# Designing a small binder for Sm protein F

How does a small protein cover a site that combines oily side chains, an exposed strand edge and charged residues? Each feature calls for different chemistry, and one fold must supply it all. Here the site belongs to Sm protein F from Saccharomycetales, and the binder has 63 residues.

Target sequence: MSSFQPVNPKPFLKTLINKTVIVRLKWNKTEYKGTLLSIDNYMNLQLDNTYEIVVENNERKEELIGEIFIRCNNVLFIREDTTKMEVTEN

Starting binder: QEPEQVIPAYLTNPNEAKLFYKELLSRAKSGKAAKRLREQAKEVLKEFRRTGEPQFVFFEFNN

Computed backbone of the complex, before any changes:
Amino acid sequence: MSSFQPVNPKPFLKTLINKTVIVRLKWNKTEYKGTLLSIDNYMNLQLDNTYEIVVENNERKEELIGEIFIRCNNVLFIREDTTKMEVTEN
Amino acid sequence: QEPEQVIPAYLTNPNEAKLFYKELLSRAKSGKAAKRLREQAKEVLKEFRRTGEPQFVFFEFNN
């Protein structure tokens, strides 16, 4: 093999379906917290029951915006929201 | 051709993120591409430090 092949992340991303996730955008500090409903073949994301989280001047604002579609090219990261599993063993 | 060079990865810790970032940086063909990767990696590493949670990342790579 003469070229790098990226790991196919789609199986791991599918494990997040029906879980609460945090999606961070690339170009600002906007985050979306919601239920991951689906992932298309281009890894675009559909979220439901979604809160938009914006930090302005060190103020965190959360607003329920409902169902949204996020193009993967705008996403920096997605992670499962495990706030009920907060790490206390630092 | 419209597809951006988005390179997805599942990263479970900051060392994996650093290794993946260095690999992508080695393939950057312009200072602009390198800067964009560095900015993205900086935010991913900050989130790892803040939460310790695995991340699904979508690094954009524009040569």

All structures and effects on binding are a prediction model's plausible guesses, not measurements.

At the start, Phe56 and Phe58 on the binder's second strand form backbone hydrogen bonds with target Ile78 and Leu76. The binder's first strand lies against target Pro9, Phe12 and Met43, while its second helix faces target Arg24, Leu76, Phe77 and Arg79. Every edit is to the binder, and each design is made from, and compared with, the best design so far.

## Design 1

Are proline 8 to leucine, glutamate 43 to tryptophan, glutamate 53 to tyrosine and glutamine 55 to valine predicted to strengthen or weaken the complex?

To weaken it greatly. On the second helix, Trp43 touches target Arg24 but cannot replace the glutamate's salt bridge. Leu8 reaches target Leu13, yet binder Phe58 loses target Lys26 and Met43. These losses may outweigh the new packing.

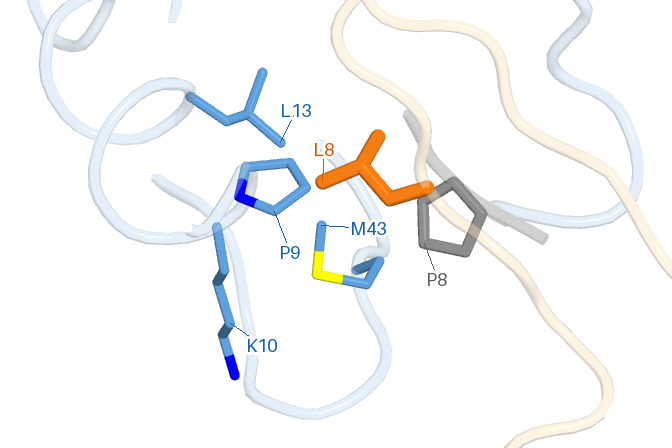
Proline 8 to leucine near target Pro9, Leu13 and Met43, with the old side chain gray, the new one orange and target residues blue. Here and below, any dashes link polar atoms that lie close in one sampled model; some don't hold up in repeat predictions, and the text doesn't count them.

## Design 2

Are threonine 12 to isoleucine, glutamate 53 to lysine and glutamate 60 to aspartate expected to enhance or reduce affinity?

They are expected to reduce it. All three lie in loops. Lys53 loses the hydrogen bond to target Thr82, and the shorter Asp60 gives up packing against target Lys26 and Trp27. Either could matter, whereas position 12 has no lasting target contact.

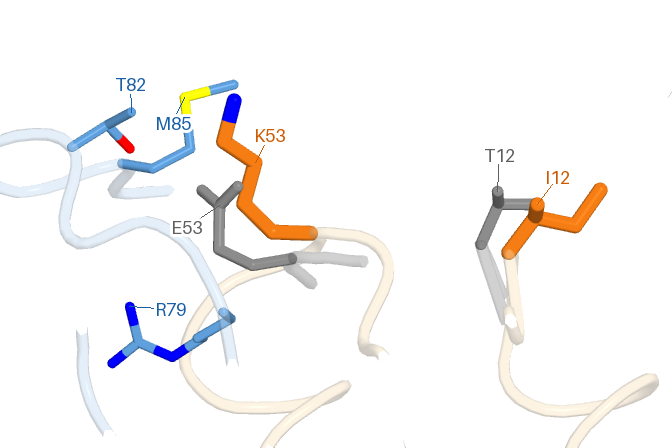
Glutamate 53 to lysine and threonine 12 to isoleucine, with target Arg79, Thr82 and Met85.

## Design 3

Does combining tyrosine 10 to isoleucine, glutamate 43 to alanine and phenylalanine 59 to valine enhance binding?

No, predicted binding falls sharply, and the binder cannot be placed reliably. Previously, Tyr10 touched target Phe12, Glu43 paired with target Arg24, and Phe59 met target Leu76. Smaller side chains may remove too much support at once.

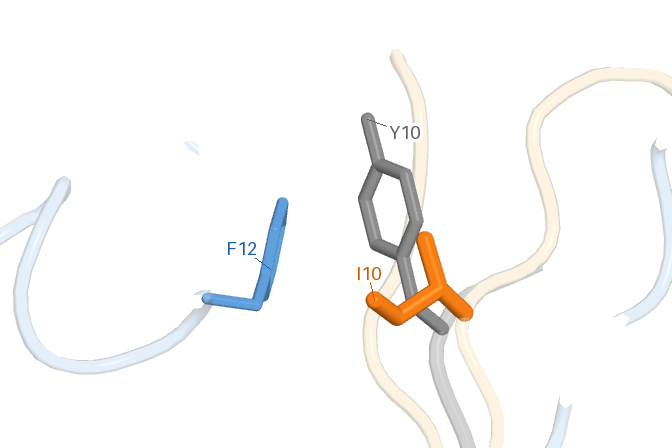
Tyrosine 10 to isoleucine beside target Phe12.

## Design 4

If built, would a design with glutamate 47 to tryptophan, arginine 50 to glutamate, glutamate 53 to leucine and phenylalanine 56 to lysine outbind the best design so far?

Probably not; it is predicted to fall far short, with no trustworthy bound arrangement. Judging from the earlier structure, Lys56 would bring charge among oily target Phe12, Leu13 and Ile78, while Trp47 would forfeit a salt bridge to target Arg79.

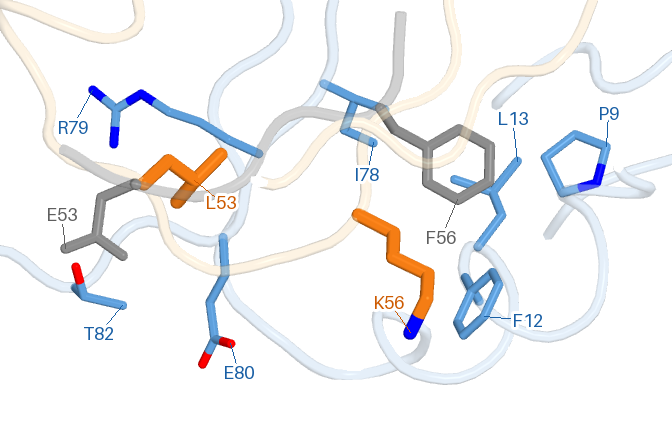
Phenylalanine 56 to lysine and glutamate 53 to leucine, laid onto the earlier pose near target Phe12, Ile78 and Thr82.

## Design 5

Relative to the best design so far, do threonine 51 to tryptophan, valine 57 to serine, phenylalanine 59 to glutamate and glutamate 60 to tryptophan give a tighter or looser binder?

Much looser, by prediction, and its placement is uncertain. Tryptophan might crowd target Arg79, where binder Thr51 rested. Polar replacements at 57 and 59 might also unsettle the second strand beside target Leu76.

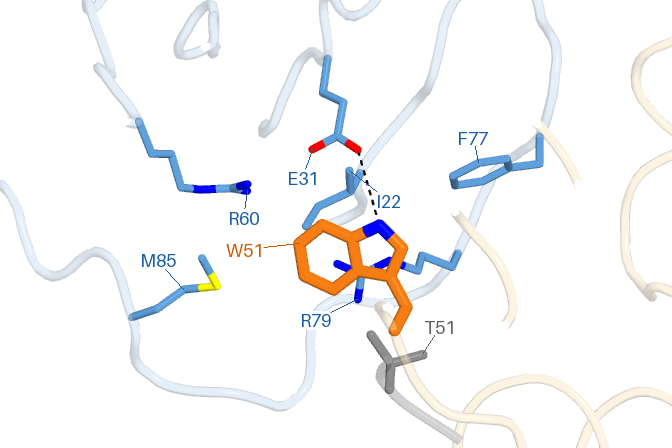
Threonine 51 to tryptophan near target Glu31, Phe77 and Arg79.

## Design 6

Do glutamate 23 to asparagine, phenylalanine 56 to arginine and phenylalanine 58 to arginine strengthen or weaken the modelled complex?

They weaken it severely, leaving no dependable model of the interface. The two rings covered hydrophobic target residues, including Phe12, Met43 and Ile78. Burying arginines there is probably costly, as their charges would lose contact with water. Binder Glu23 only grazed target Phe4.

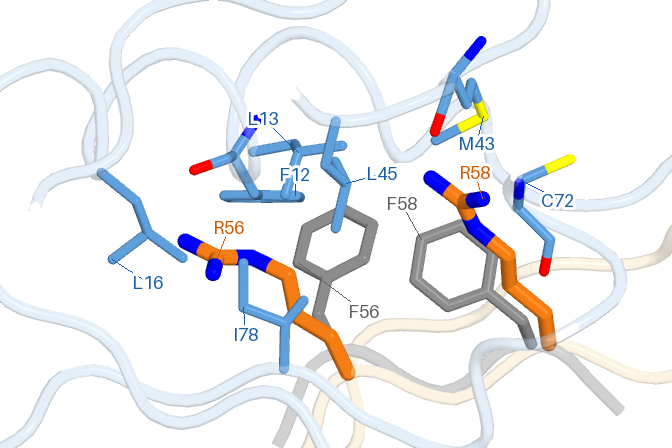
Phenylalanines 56 and 58 to arginine, laid onto the earlier pose near target Phe12, Met43 and Ile78.

## Design 7

Should glutamine 40 to isoleucine, glutamate 47 to arginine and valine 57 to arginine raise or lower affinity?

They are expected to lower it greatly, and the binding geometry is unresolved. Arg47 would face target Arg79 with a like charge, plausibly turning attraction into repulsion. The other edits, both near target Leu76, may contribute.

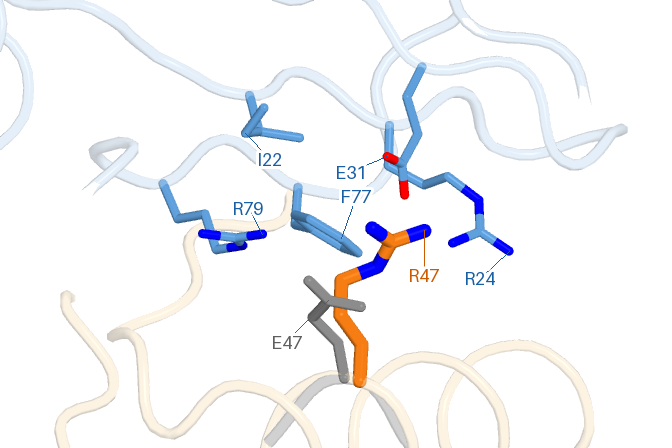
Glutamate 47 to arginine, laid onto the earlier pose near target Glu31, Phe77 and Arg79.

## Design 8

Do glutamate 4 to aspartate, arginine 27 to glycine, lysine 46 to glutamate and glutamate 47 to arginine enhance binding?

No, computed binding drops steeply, and no convincing complex emerges. Of the replaced residues, only Glu47 had substantial target contacts, which again casts suspicion on losing its salt bridge. Glycine could also destabilize the binder's first helix.

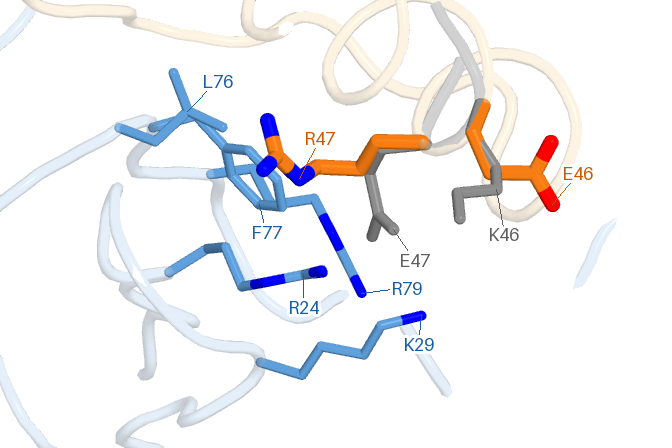
Glutamate 47 to arginine and lysine 46 to glutamate, laid onto the earlier pose near target Arg24, Lys29 and Arg79.

## Design 9

Would a binder built with tyrosine 10 to phenylalanine, phenylalanine 20 to isoleucine and glutamate 53 to lysine beat the best design so far?

Probably not; its predicted binding is weaker. Phe10 preserves the contact with target Phe12, but Ile20 loses a glancing touch on target Phe4. Lys53 again lacks the hydrogen bond to target Thr82, a possible cause shared with design 2.

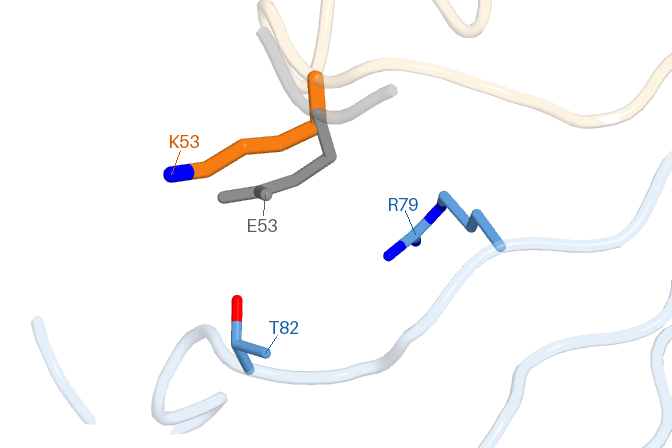
Glutamate 53 to lysine near target Arg79 and Thr82.

## Design 10

Is binding tighter or looser with tyrosine 10 to phenylalanine, proline 14 to glutamate, threonine 51 to serine and glutamate 60 to phenylalanine?

Looser, the model predicts. Phe10 and Ser51 keep their positions' partners, and Glu14 makes no stable contact. Phe60 trades target Trp27 for Asn73, while binder Phe59 leaves target Leu76. These contacts reveal no clear cause.

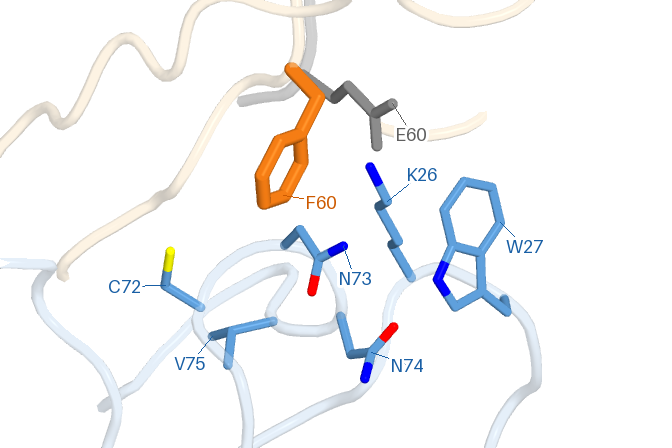
Glutamate 60 to phenylalanine near target Lys26, Trp27 and Asn73.

## Design 11

Do tyrosine 10 to phenylalanine, glutamate 39 to arginine, glutamine 55 to leucine and phenylalanine 56 to valine strengthen or weaken the complex?

They are predicted to strengthen it, and all four carry forward. Phe10 now reaches target Val7 and Pro9 besides Phe12, and Leu55 offers target Phe77 an oilier neighbor. The smaller Val56 retains the backbone bond to target Ile78, while binder Phe58 gains target Leu45. Arg39 has no steady partner here.

A better hydrophobic fit may offset contacts lost with target Leu76 and Lys26. No edit earns sole credit, and Phe10 also appears in designs 9 and 10.

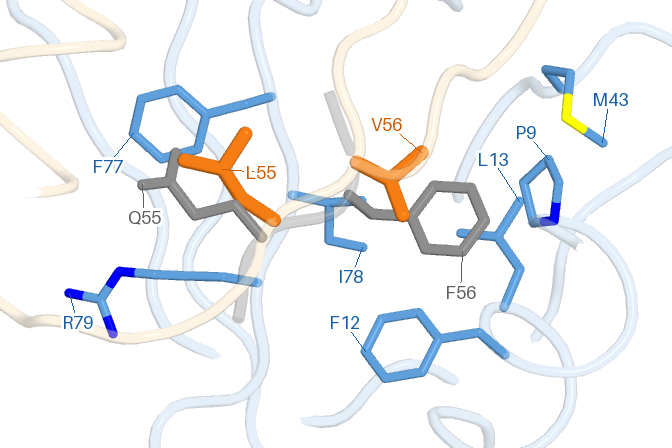
Phenylalanine 56 to valine and glutamine 55 to leucine near target Phe12, Leu13, Phe77 and Ile78.

## Design 12

Are asparagine 13 to isoleucine, glutamine 40 to phenylalanine and glutamate 47 to lysine expected to enhance or reduce affinity?

A large reduction is expected, with the binder's position in doubt. Lysine, like arginine, would put positive charge opposite target Arg79. The bulky Phe40 might also fit poorly against target Leu76.

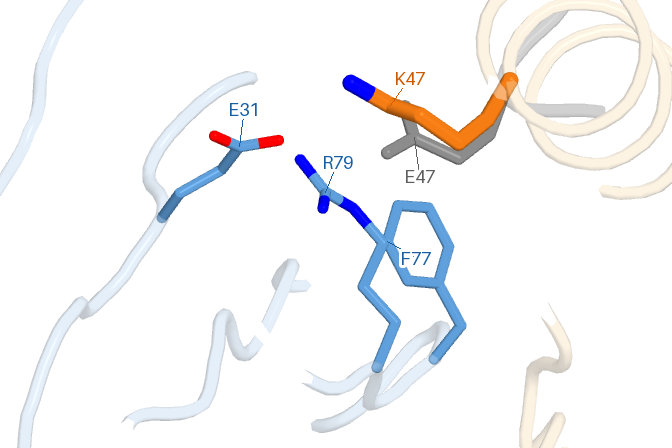
Glutamate 47 to lysine near target Glu31, Phe77 and Arg79.

## Design 13

Does combining glutamate 16 to phenylalanine, arginine 36 to valine and valine 57 to phenylalanine enhance binding?

No, modelled binding is much weaker. Phe16, on the first helix, gains target Phe4, and Phe57 settles against target Leu76. Meanwhile, Val36 loses a faint contact with target Trp27, and binder Phe58 loses target Leu45. This exchange does not explain so large a decline.

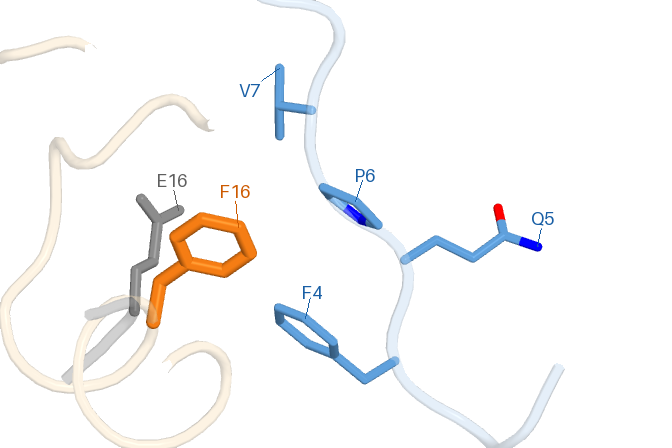
Glutamate 16 to phenylalanine near target Phe4 and Val7, with the old binder laid onto the new pose.

## Design 14

If made, would a design with glutamine 5 to histidine, arginine 36 to glutamate, glutamate 43 to leucine and glutamate 47 to leucine outbind the best design so far?

Probably not; it is predicted to fall short. The leucines still touch target Arg24 and Arg79 but cannot form salt bridges. Binder Glu60 gains one with target Lys26, apparently too little compensation.

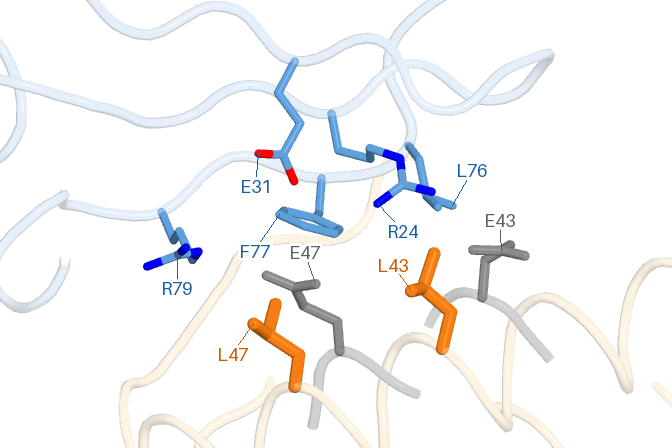
Glutamates 43 and 47 to leucine near target Arg24, Phe77 and Arg79.

## Design 15

Do glutamate 16 to aspartate, glutamate 43 to threonine and leucine 55 to tyrosine make a tighter or looser binder?

A far looser one, as computed. Thr43 meets target Leu76 but drops the bridge to target Arg24. Tyr55 reaches target Arg79, which loses its bridge to binder Glu47, so the ring may be disrupting a neighboring charge pair.

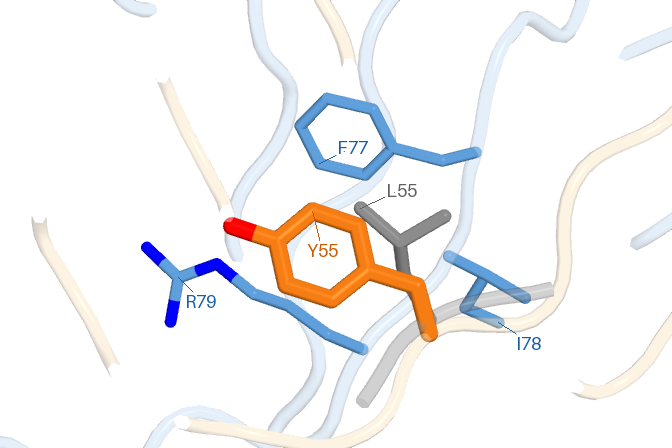
Leucine 55 to tyrosine near target Phe77, Ile78 and Arg79.

## Design 16

Do glutamate 2 to proline, glutamate 4 to glycine and threonine 12 to serine strengthen or weaken the complex?

They strengthen the predicted complex, and all three carry forward. None of these loop positions holds a target contact before or after, so contacts cannot explain the gain. Altered loop flexibility or reduced negative charge might contribute.

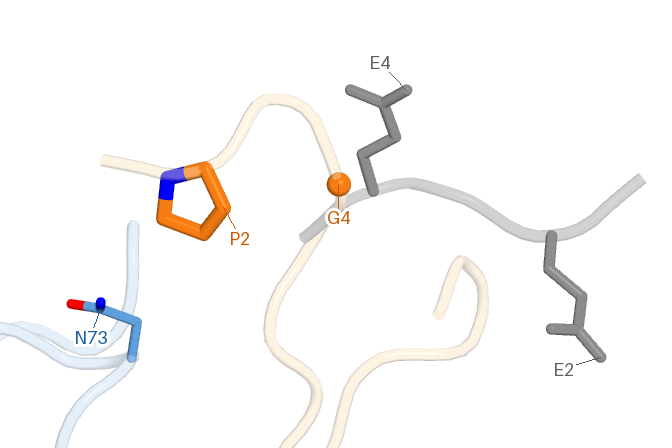
Glutamate 2 to proline and glutamate 4 to glycine, with target Asn73 and the old binder laid onto the new pose.

## Design 17

Should glycine 4 to glutamate, glutamate 53 to lysine and valine 56 to phenylalanine enhance or reduce affinity?

They are expected to reduce it. Phe56 adds packing against target Leu16 and Ile78, and binder Arg50 pairs with target Glu31 while nearing the like charge of target Arg60. Lys53 again loses the bond to target Thr82, a plausible cost that cannot be separated from the two reversions.

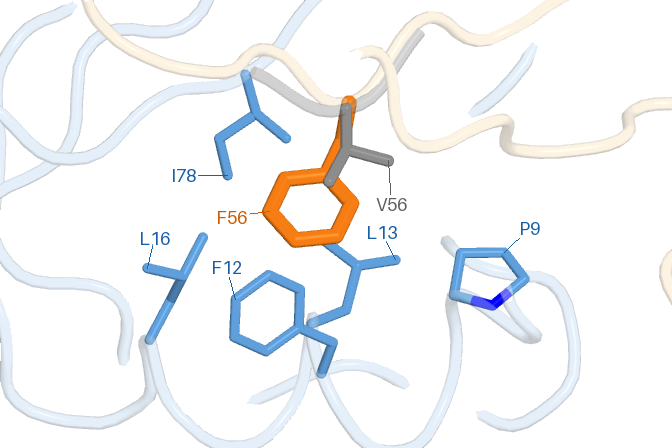
Valine 56 to phenylalanine near target Phe12, Leu13, Leu16 and Ile78.

## What the target asks of a binder

Design 16 is the best overall, combining its loop edits with those of design 11.

Final binder: QPPGQVIPAFLSNPNEAKLFYKELLSRAKSGKAAKRLRRQAKEVLKEFRRTGEPLVVFFEFNN

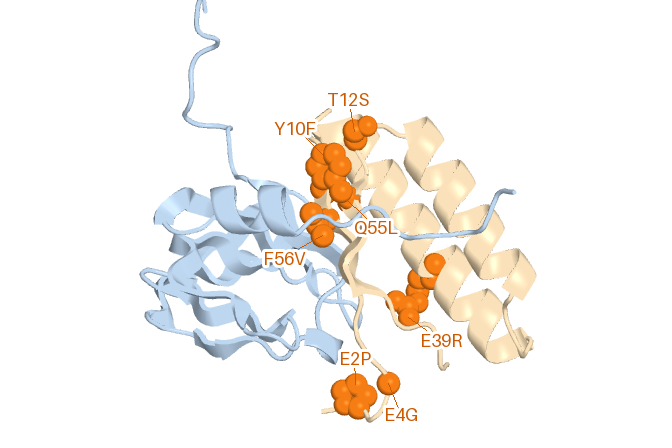
The final complex, with the target pale blue, the binder pale orange and side chains that differ from the start as orange spheres.

The predictions favor a paired strand with hydrophobic side chains. Binder Val56 and Phe58 hydrogen-bond to the backbone of target Ile78 and Leu76 while covering the patch around target Phe12, Leu13 and Met43. Binder Pro8 and Phe10 extend that cover, and Leu55 meets target Phe77.

Around this core, they favor binder glutamates at 43, 47 and 53, facing target Arg24, Arg79 and Thr82 respectively. They disfavor replacing those glutamates, especially with positive charge at 47, and putting positive charge at 56 or 58. Added aromatic bulk is no dependable gain. Because the edits come in groups, each preference remains an inference.